Biochemist: Which surface of the LPS-assembly lipoprotein LptE, from the FCB group, does this 79-residue minibinder cover?
Target: MEPSEVKGGSVIPVYRSIRAGLLIVFAVGLSCSYGFRGSLPEHIQSVKIIHFRSRVTQYGLEQDLTSRVIEMIIRDGRLSIAVENQDSEIEGTVAQYTKTPYSYTSAEVVEEYKLEIRVDISFADLLQERDIIASESVTTWLVYDPDAESEIEARNRLLEESAEDIVRRCLSGW
Starting binder: QNYYDRETKVELLDKKEYDDYKEYTFKYYIKEPGIEKSDTQTIKVEKKLNDKSSEYYKEIFYIMGLEEIYDIIIEDQNQ

The two are predicted to dock like this:
Amino acid sequence: MEPSEVKGGSVIPVYRSIRAGLLIVFAVGLSCSYGFRGSLPEHIQSVKIIHFRSRVTQYGLEQDLTSRVIEMIIRDGRLSIAVENQDSEIEGTVAQYTKTPYSYTSAEVVEEYKLEIRVDISFADLLQERDIIASESVTTWLVYDPDAESEIEARNRLLEESAEDIVRRCLSGW
Amino acid sequence: QNYYDRETKVELLDKKEYDDYKEYTFKYYIKEPGIEKSDTQTIKVEKKLNDKSSEYYKEIFYIMGLEEIYDIIIEDQNQ
Repeated sequence: MEPSEVKGGSVIPVYRSIRAGLLIVFAVGLSCSYGFRGSLPEHIQSVKIIHFRSRVTQYGLEQDLTSRVIEMIIRDGRLSIAVENQDSEIEGTVAQYTKTPYSYTSAEVVEEYKLEIRVDISFADLLQERDIIASESVTTWLVYDPDAESEIEARNRLLEESAEDIVRRCLSGW
Repeated sequence: QNYYDRETKVELLDKKEYDDYKEYTFKYYIKEPGIEKSDTQTIKVEKKLNDKSSEYYKEIFYIMGLEEIYDIIIEDQNQ
């Protein structure tokens, strides 16, 4: 048995129910409206941010990322944060966090590192019981010079950028 | 628990009351390694918080390192 009506794999394209042409122009709720204000359905006004999970060994990435996502949802202002009767939910899992050499000096010493984080996200419409995003990887990376800043400083910038990428993907209408 | 290494300052700038909710406008400052920012944000909060909602707001502001915002909201909501 399969709860396929709940799965986001059958996400309806934004225009499926929207071709009502003519003088019966709807003031509200059409995909055309989404095009001007982003792709967020009008019936979704609140969101619960489920504390992110982690599949990596680095400490605190998921907690840190959760807080930055919440902050950016609040800053965006289109959705309120809720815990009961919420219209939608966002979940995330930190799936990968890597630091790899990016460039070298002429003496073959690492000059720059690449930091990269991959986060698997889902975004569920609880009112219509389907996924807006069923599962999608959001990958963010940057390069830093360890002589110019610490890894902690670069990590914070990476997490900030990752949270921005996640919220932009979920809301689409920045 | 708050973020380690975060320095925060919070100031309530305004509040507005509506039929079913209040809006609180905060100015906040955050300094952490690699990031220093200041911003003004407006938070929409139900007028009658039950225990579950109150615990949720406490948790998210605690995670953000801005628990003072939660304290201000709760004091205002309670009297």

Structural biologist: Mainly two helical stretches of the target, Gln63 to Arg75 and Ile152 to Glu160, plus the loop from Ser80 to Glu84. Every structure and binding effect here is a model's prediction, with nothing measured.

Biochemist: The first round is Met64→Arg, in the binder's first helix. What does the methionine touch?

Structural biologist: It rests against the target's Glu71. The change is computed to be strongly unfavorable, and no reliable binding pose emerges. Despite the nearby acid, the spot probably needs a nonpolar side chain.

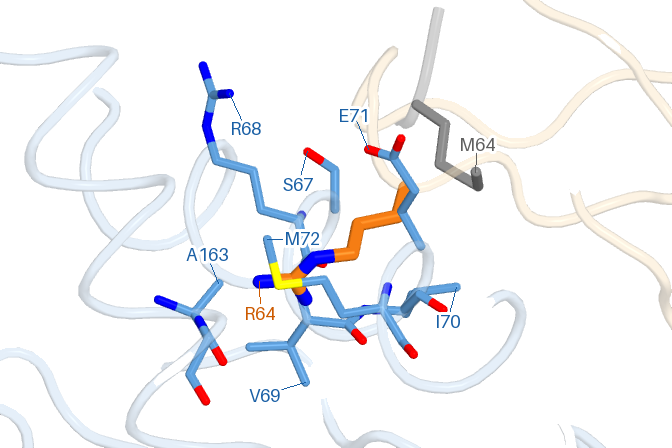
Met64→Arg overlaid on the earlier pose near target Ile70 and Glu71, with the old side chain gray, the new orange and target residues blue. These views use one predicted model apiece and draw its polar contacts as dashes; the discussion ignores those that don't recur across predictions.

Biochemist: What about Glu32→Leu, in the binder's second strand?

Structural biologist: The glutamate forms a salt bridge with target Arg68. Predicted affinity decreases sharply, and the binder cannot be placed with confidence. Leucine has no charge to offer the arginine, which likely explains the loss.

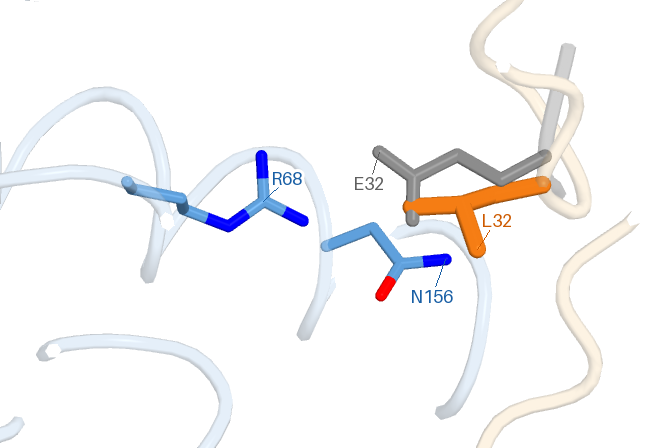
Glu32→Leu beside target Arg68 and Asn156.

Biochemist: And Tyr3→Asn, in the binder's opening loop?

Structural biologist: The tyrosine leans on target Asp64. Predicted affinity hardly moves. Asparagine makes no lasting contact, suggesting the ring contributes little.

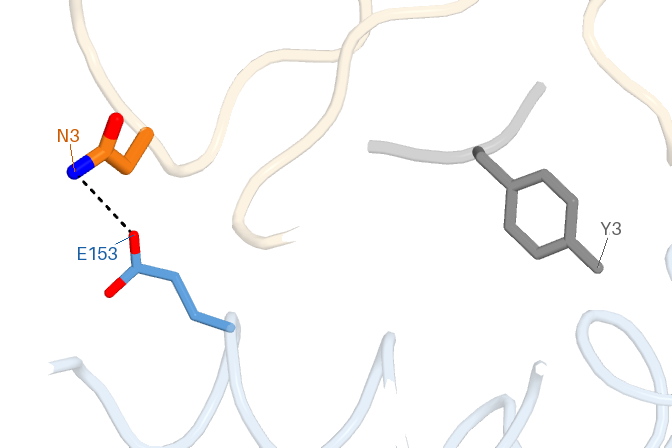
Tyr3→Asn, with the old binder overlaid on the new pose, near target Glu153.

Biochemist: How does Pro33→Tyr fare?

Structural biologist: This binder loop proline nestles against target Ile152 and Glu153, and its backbone hydrogen-bonds to Asn156. The swap is expected to hurt badly, leaving no dependable pose. Tyrosine may be too bulky, or the loop may need proline's rigidity.

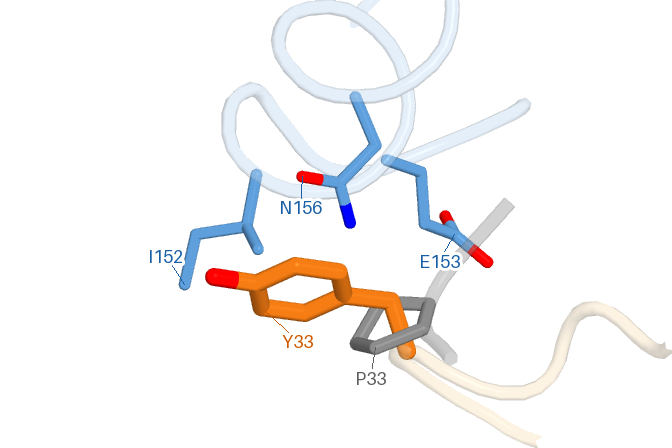
Pro33→Tyr overlaid on the earlier pose, with target Ile152, Glu153 and Asn156.

Biochemist: Back at the binder's third residue, what about Tyr3→Leu?

Structural biologist: This again replaces the ring lying on target Asp64, and is computed to be neutral. Leucine touches target Gln63 instead, apparently an even trade.

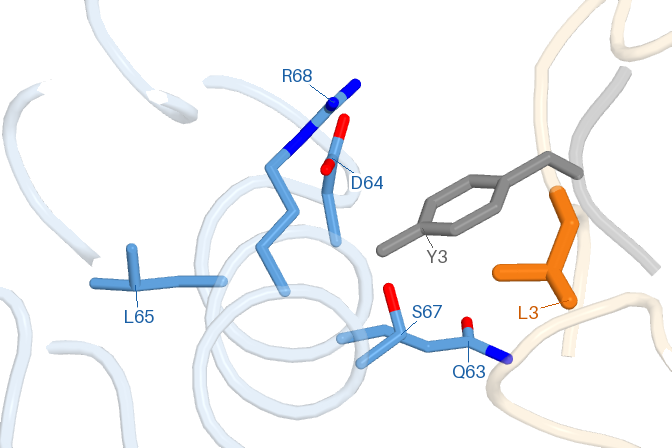
Tyr3→Leu near target Gln63 and Asp64.

Biochemist: What does Ile35→Tyr do in the binder's third strand?

Structural biologist: The isoleucine lies across target Asn156, Arg157 and Glu160. Predicted affinity decreases. Tyrosine touches only Glu160, with a hydrogen bond, and binder Pro33 loses target Glu153. The compact side chain seems to fit this helix better, despite new contacts elsewhere.

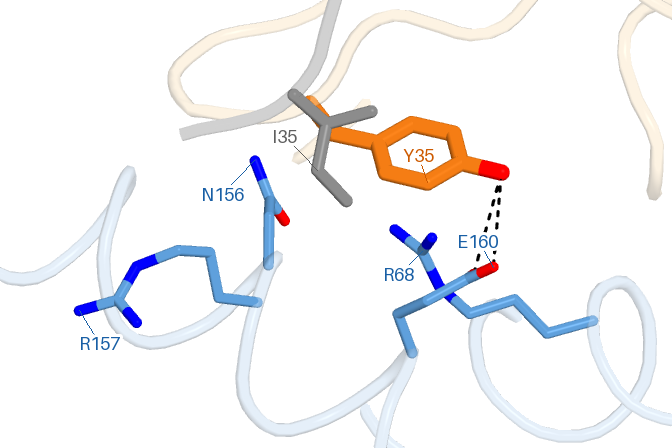
Ile35→Tyr against target Asn156, Arg157 and Glu160.

Biochemist: Further along that strand, Gln41→Leu?

Structural biologist: The glutamine sits against target Ile74 and Arg75. Predicted affinity increases, making this the best design so far. Leucine contacts Ile74, while binder Tyr28 and Asp39 settle against target Glu71 and Arg75, respectively. A nonpolar side chain probably covers the isoleucine better than an amide does.

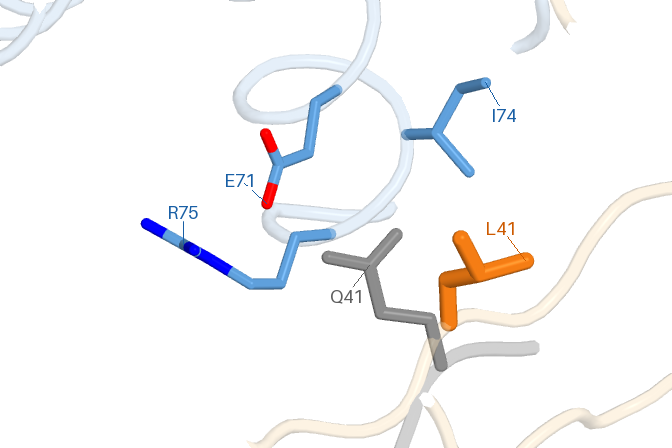
Gln41→Leu with target Glu71, Ile74 and Arg75.

Biochemist: With Leu41 in place, what happens with Lys37→Thr on the same strand?

Structural biologist: The lysine makes salt bridges to target Glu71 and Glu160, though it also lies near the positive Arg68 and Arg75. This is expected to hurt considerably. Threonine only grazes Arg75, so the lost bridges appear to outweigh any relief from repulsion.

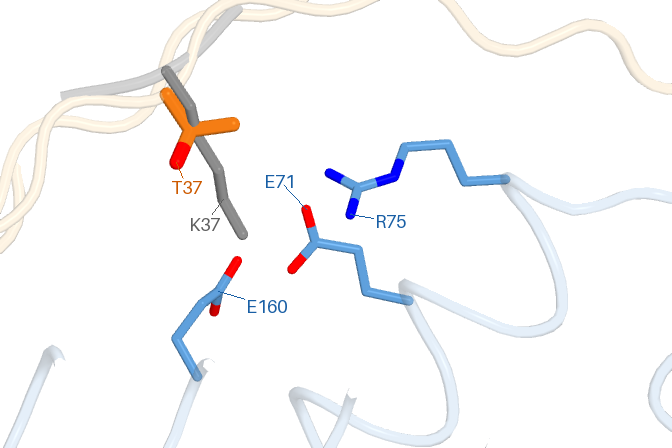
Lys37→Thr with target Glu71, Arg75 and Glu160.

Biochemist: And Lys37→Pro?

Structural biologist: Replacing that same bridging lysine is computed to be very unfavorable here too. Proline holds no contact with the target, and the binder shifts. Besides lacking the charge, it may distort the strand.

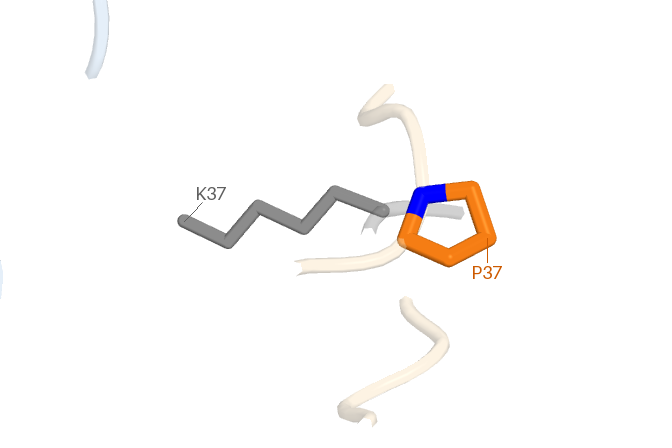
Lys37→Pro, with the old binder overlaid on the new pose and no target residue close enough to show.

Biochemist: What about Lys37→Ala?

Structural biologist: Without the lysine between the target's glutamates, predicted affinity again decreases steeply. Alanine makes no stable contact, and the packing gained by binder Tyr28 and Asp39 disappears. Since alanine is gentler on a backbone than proline, the missing long, positive side chain is the likely common cause.

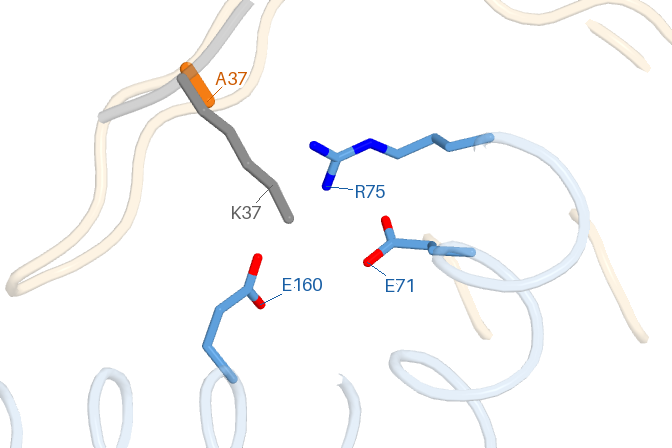
Lys37→Ala with target Glu71, Arg75 and Glu160.

Biochemist: In the binder's helix, how does Ile60→Leu compare?

Structural biologist: The isoleucine meets target Ile70. Predicted affinity is essentially unchanged, so Ile60 stays. The pose moves, and leucine meets target Ile74 and Ile81, plausibly exchanging one hydrophobic contact surface for another.

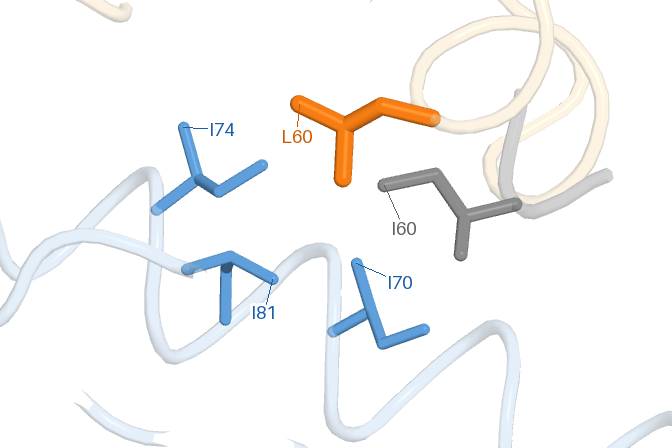
Ile60→Leu among target Ile70, Ile74 and Ile81.

Biochemist: This round has Ser38→Asp, in the binder's third strand. What does the serine touch?

Structural biologist: Nothing on the target consistently. The change is expected to help, and joins Leu41 in the best design so far. Aspartate makes no steady contact either, and although binder Tyr3 now touches target Gln63, the contacts don't explain the gain.

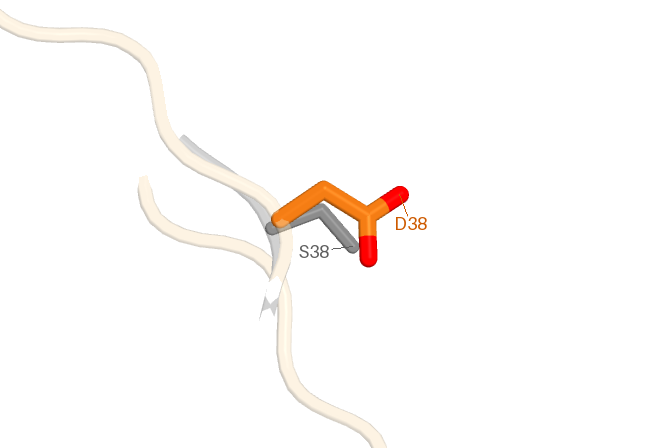
Ser38→Asp, with no target residue near enough to show.

Biochemist: What about Ile63→Asn, in the binder's helix?

Structural biologist: The isoleucine presses against target Gln63 and Ser67. The change is computed to be favorable and is carried forward. Asparagine only brushes those residues, while binder Met64 trades target Ser67 for Ile70. That nonpolar pairing may be the benefit, and asparagine may better suit its polar neighbors.

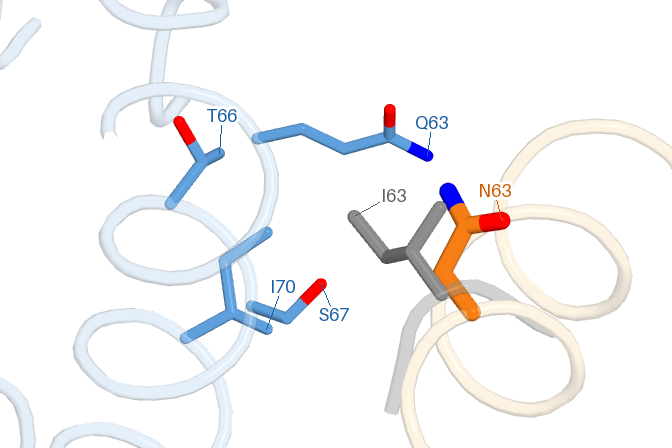
Ile63→Asn near target Gln63, Ser67 and Ile70.

Biochemist: And the binder's Tyr3→Ser?

Structural biologist: In the best design so far, this tyrosine has no persistent target contact. The change is expected neither to help nor to hurt, and is not kept. Serine is similarly detached, consistent with a position that matters little.

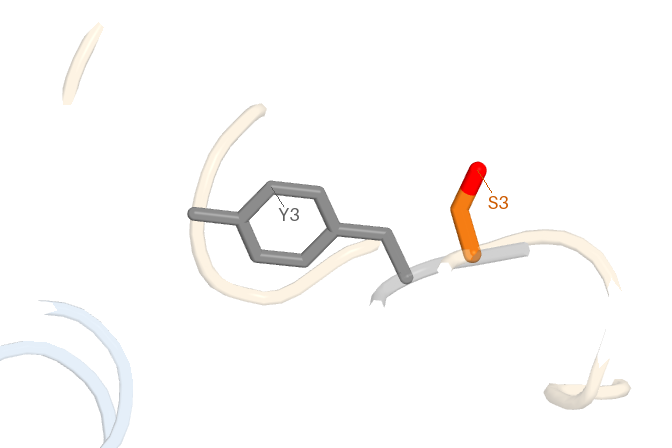
Tyr3→Ser, with the old binder overlaid on the new pose and no target residue in range.

Biochemist: What does Gly34→Lys do in the loop after binder Pro33?

Structural biologist: The glycine skims target Glu153 and Arg157. Predicted affinity decreases. Lysine contacts both, plus Glu149, but Pro33 loses target Ile152 and its backbone hydrogen bond to Asn156. The added side chain probably unseats the loop.

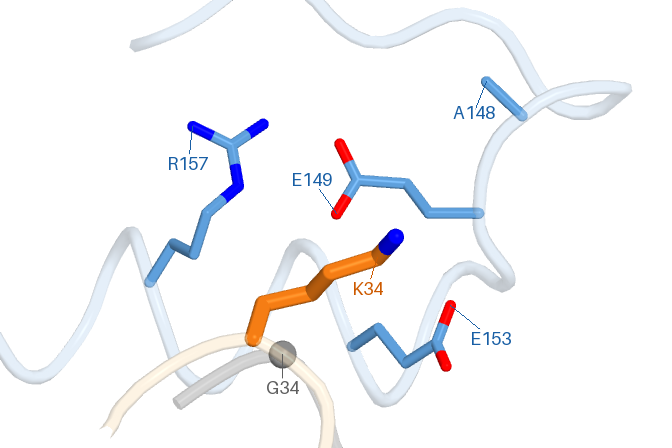
Gly34→Lys with target Glu149, Glu153 and Arg157.

Biochemist: How about Met64→Ala in the binder?

Structural biologist: The methionine now covers target Ile70 and Glu71. Trimming it is expected to hurt greatly. Alanine makes only a glancing contact with target Ser67. Taken with the arginine result, this suggests the site needs both reach and nonpolar character.

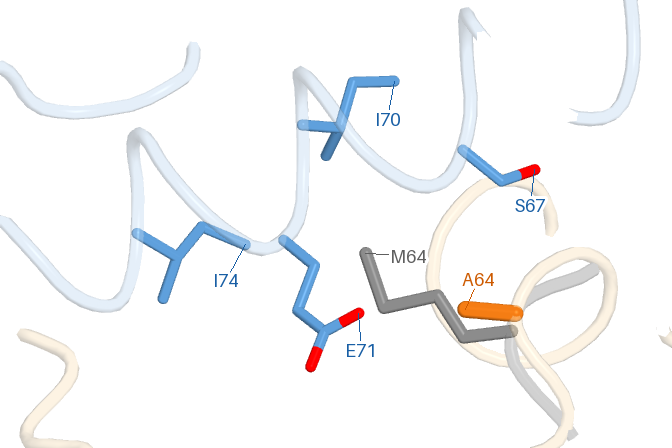
Met64→Ala with target Ser67, Ile70 and Glu71.

Biochemist: And the binder's Leu41→Thr?

Structural biologist: The leucine lies on target Ile74. The substitution is computed to be unfavorable. Threonine hydrogen-bonds to the Ile74 backbone, but binder Tyr28 loses its hydrogen bond to target Glu71. As with glutamine, a polar side chain seems a poorer partner for Ile74 than leucine.

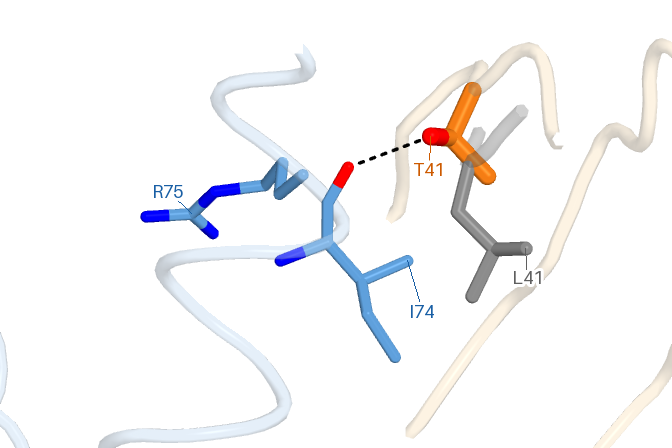
Leu41→Thr beside target Ile74 and Arg75.

Biochemist: Which design comes out best overall?

Structural biologist: The one with Gln41→Leu + Ser38→Asp + Ile63→Asn. Its predicted affinity is far higher than the starting binder's, and its interface is modelled with confidence.
Final binder: QNYYDRETKVELLDKKEYDDYKEYTFKYYIKEPGIEKDDTLTIKVEKKLNDKSSEYYKEIFYNMGLEEIYDIIIEDQNQ

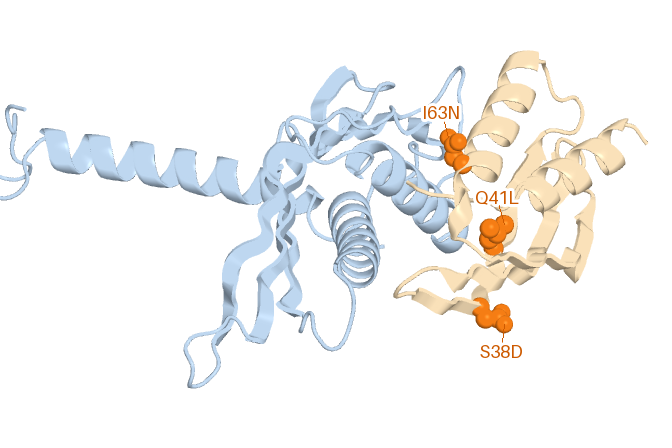
The whole final complex, with the target pale blue, the binder pale orange and the side chains changed from the start as orange spheres.

Biochemist: So what does this target want from a binder?

Structural biologist: The predictions favor nonpolar cover for target Ile70 and Ile74, from binder Leu41, a long Met64, and isoleucine or leucine at 60. They also favor matched charges: binder Lys37 between target Glu71 and Glu160, and binder Glu32 against target Arg68. Along the target helix from Ile152 to Glu160, they prefer the binder's compact Pro33, Gly34 and Ile35.

Binder Tyr28, Asp39, Lys52 and Tyr56 contact target Glu71, Arg75, Glu84 and Ile81, respectively, but no round tests their importance. Elsewhere on the binder, asparagine is favored over isoleucine at 63, aspartate is favored at 38 for unclear reasons, and position 3 is tolerant.

The predictions argue against removing the charges at binder positions 32 and 37, adding bulk at 33 to 35, making 41 polar, or putting a tiny or positively charged side chain at 64.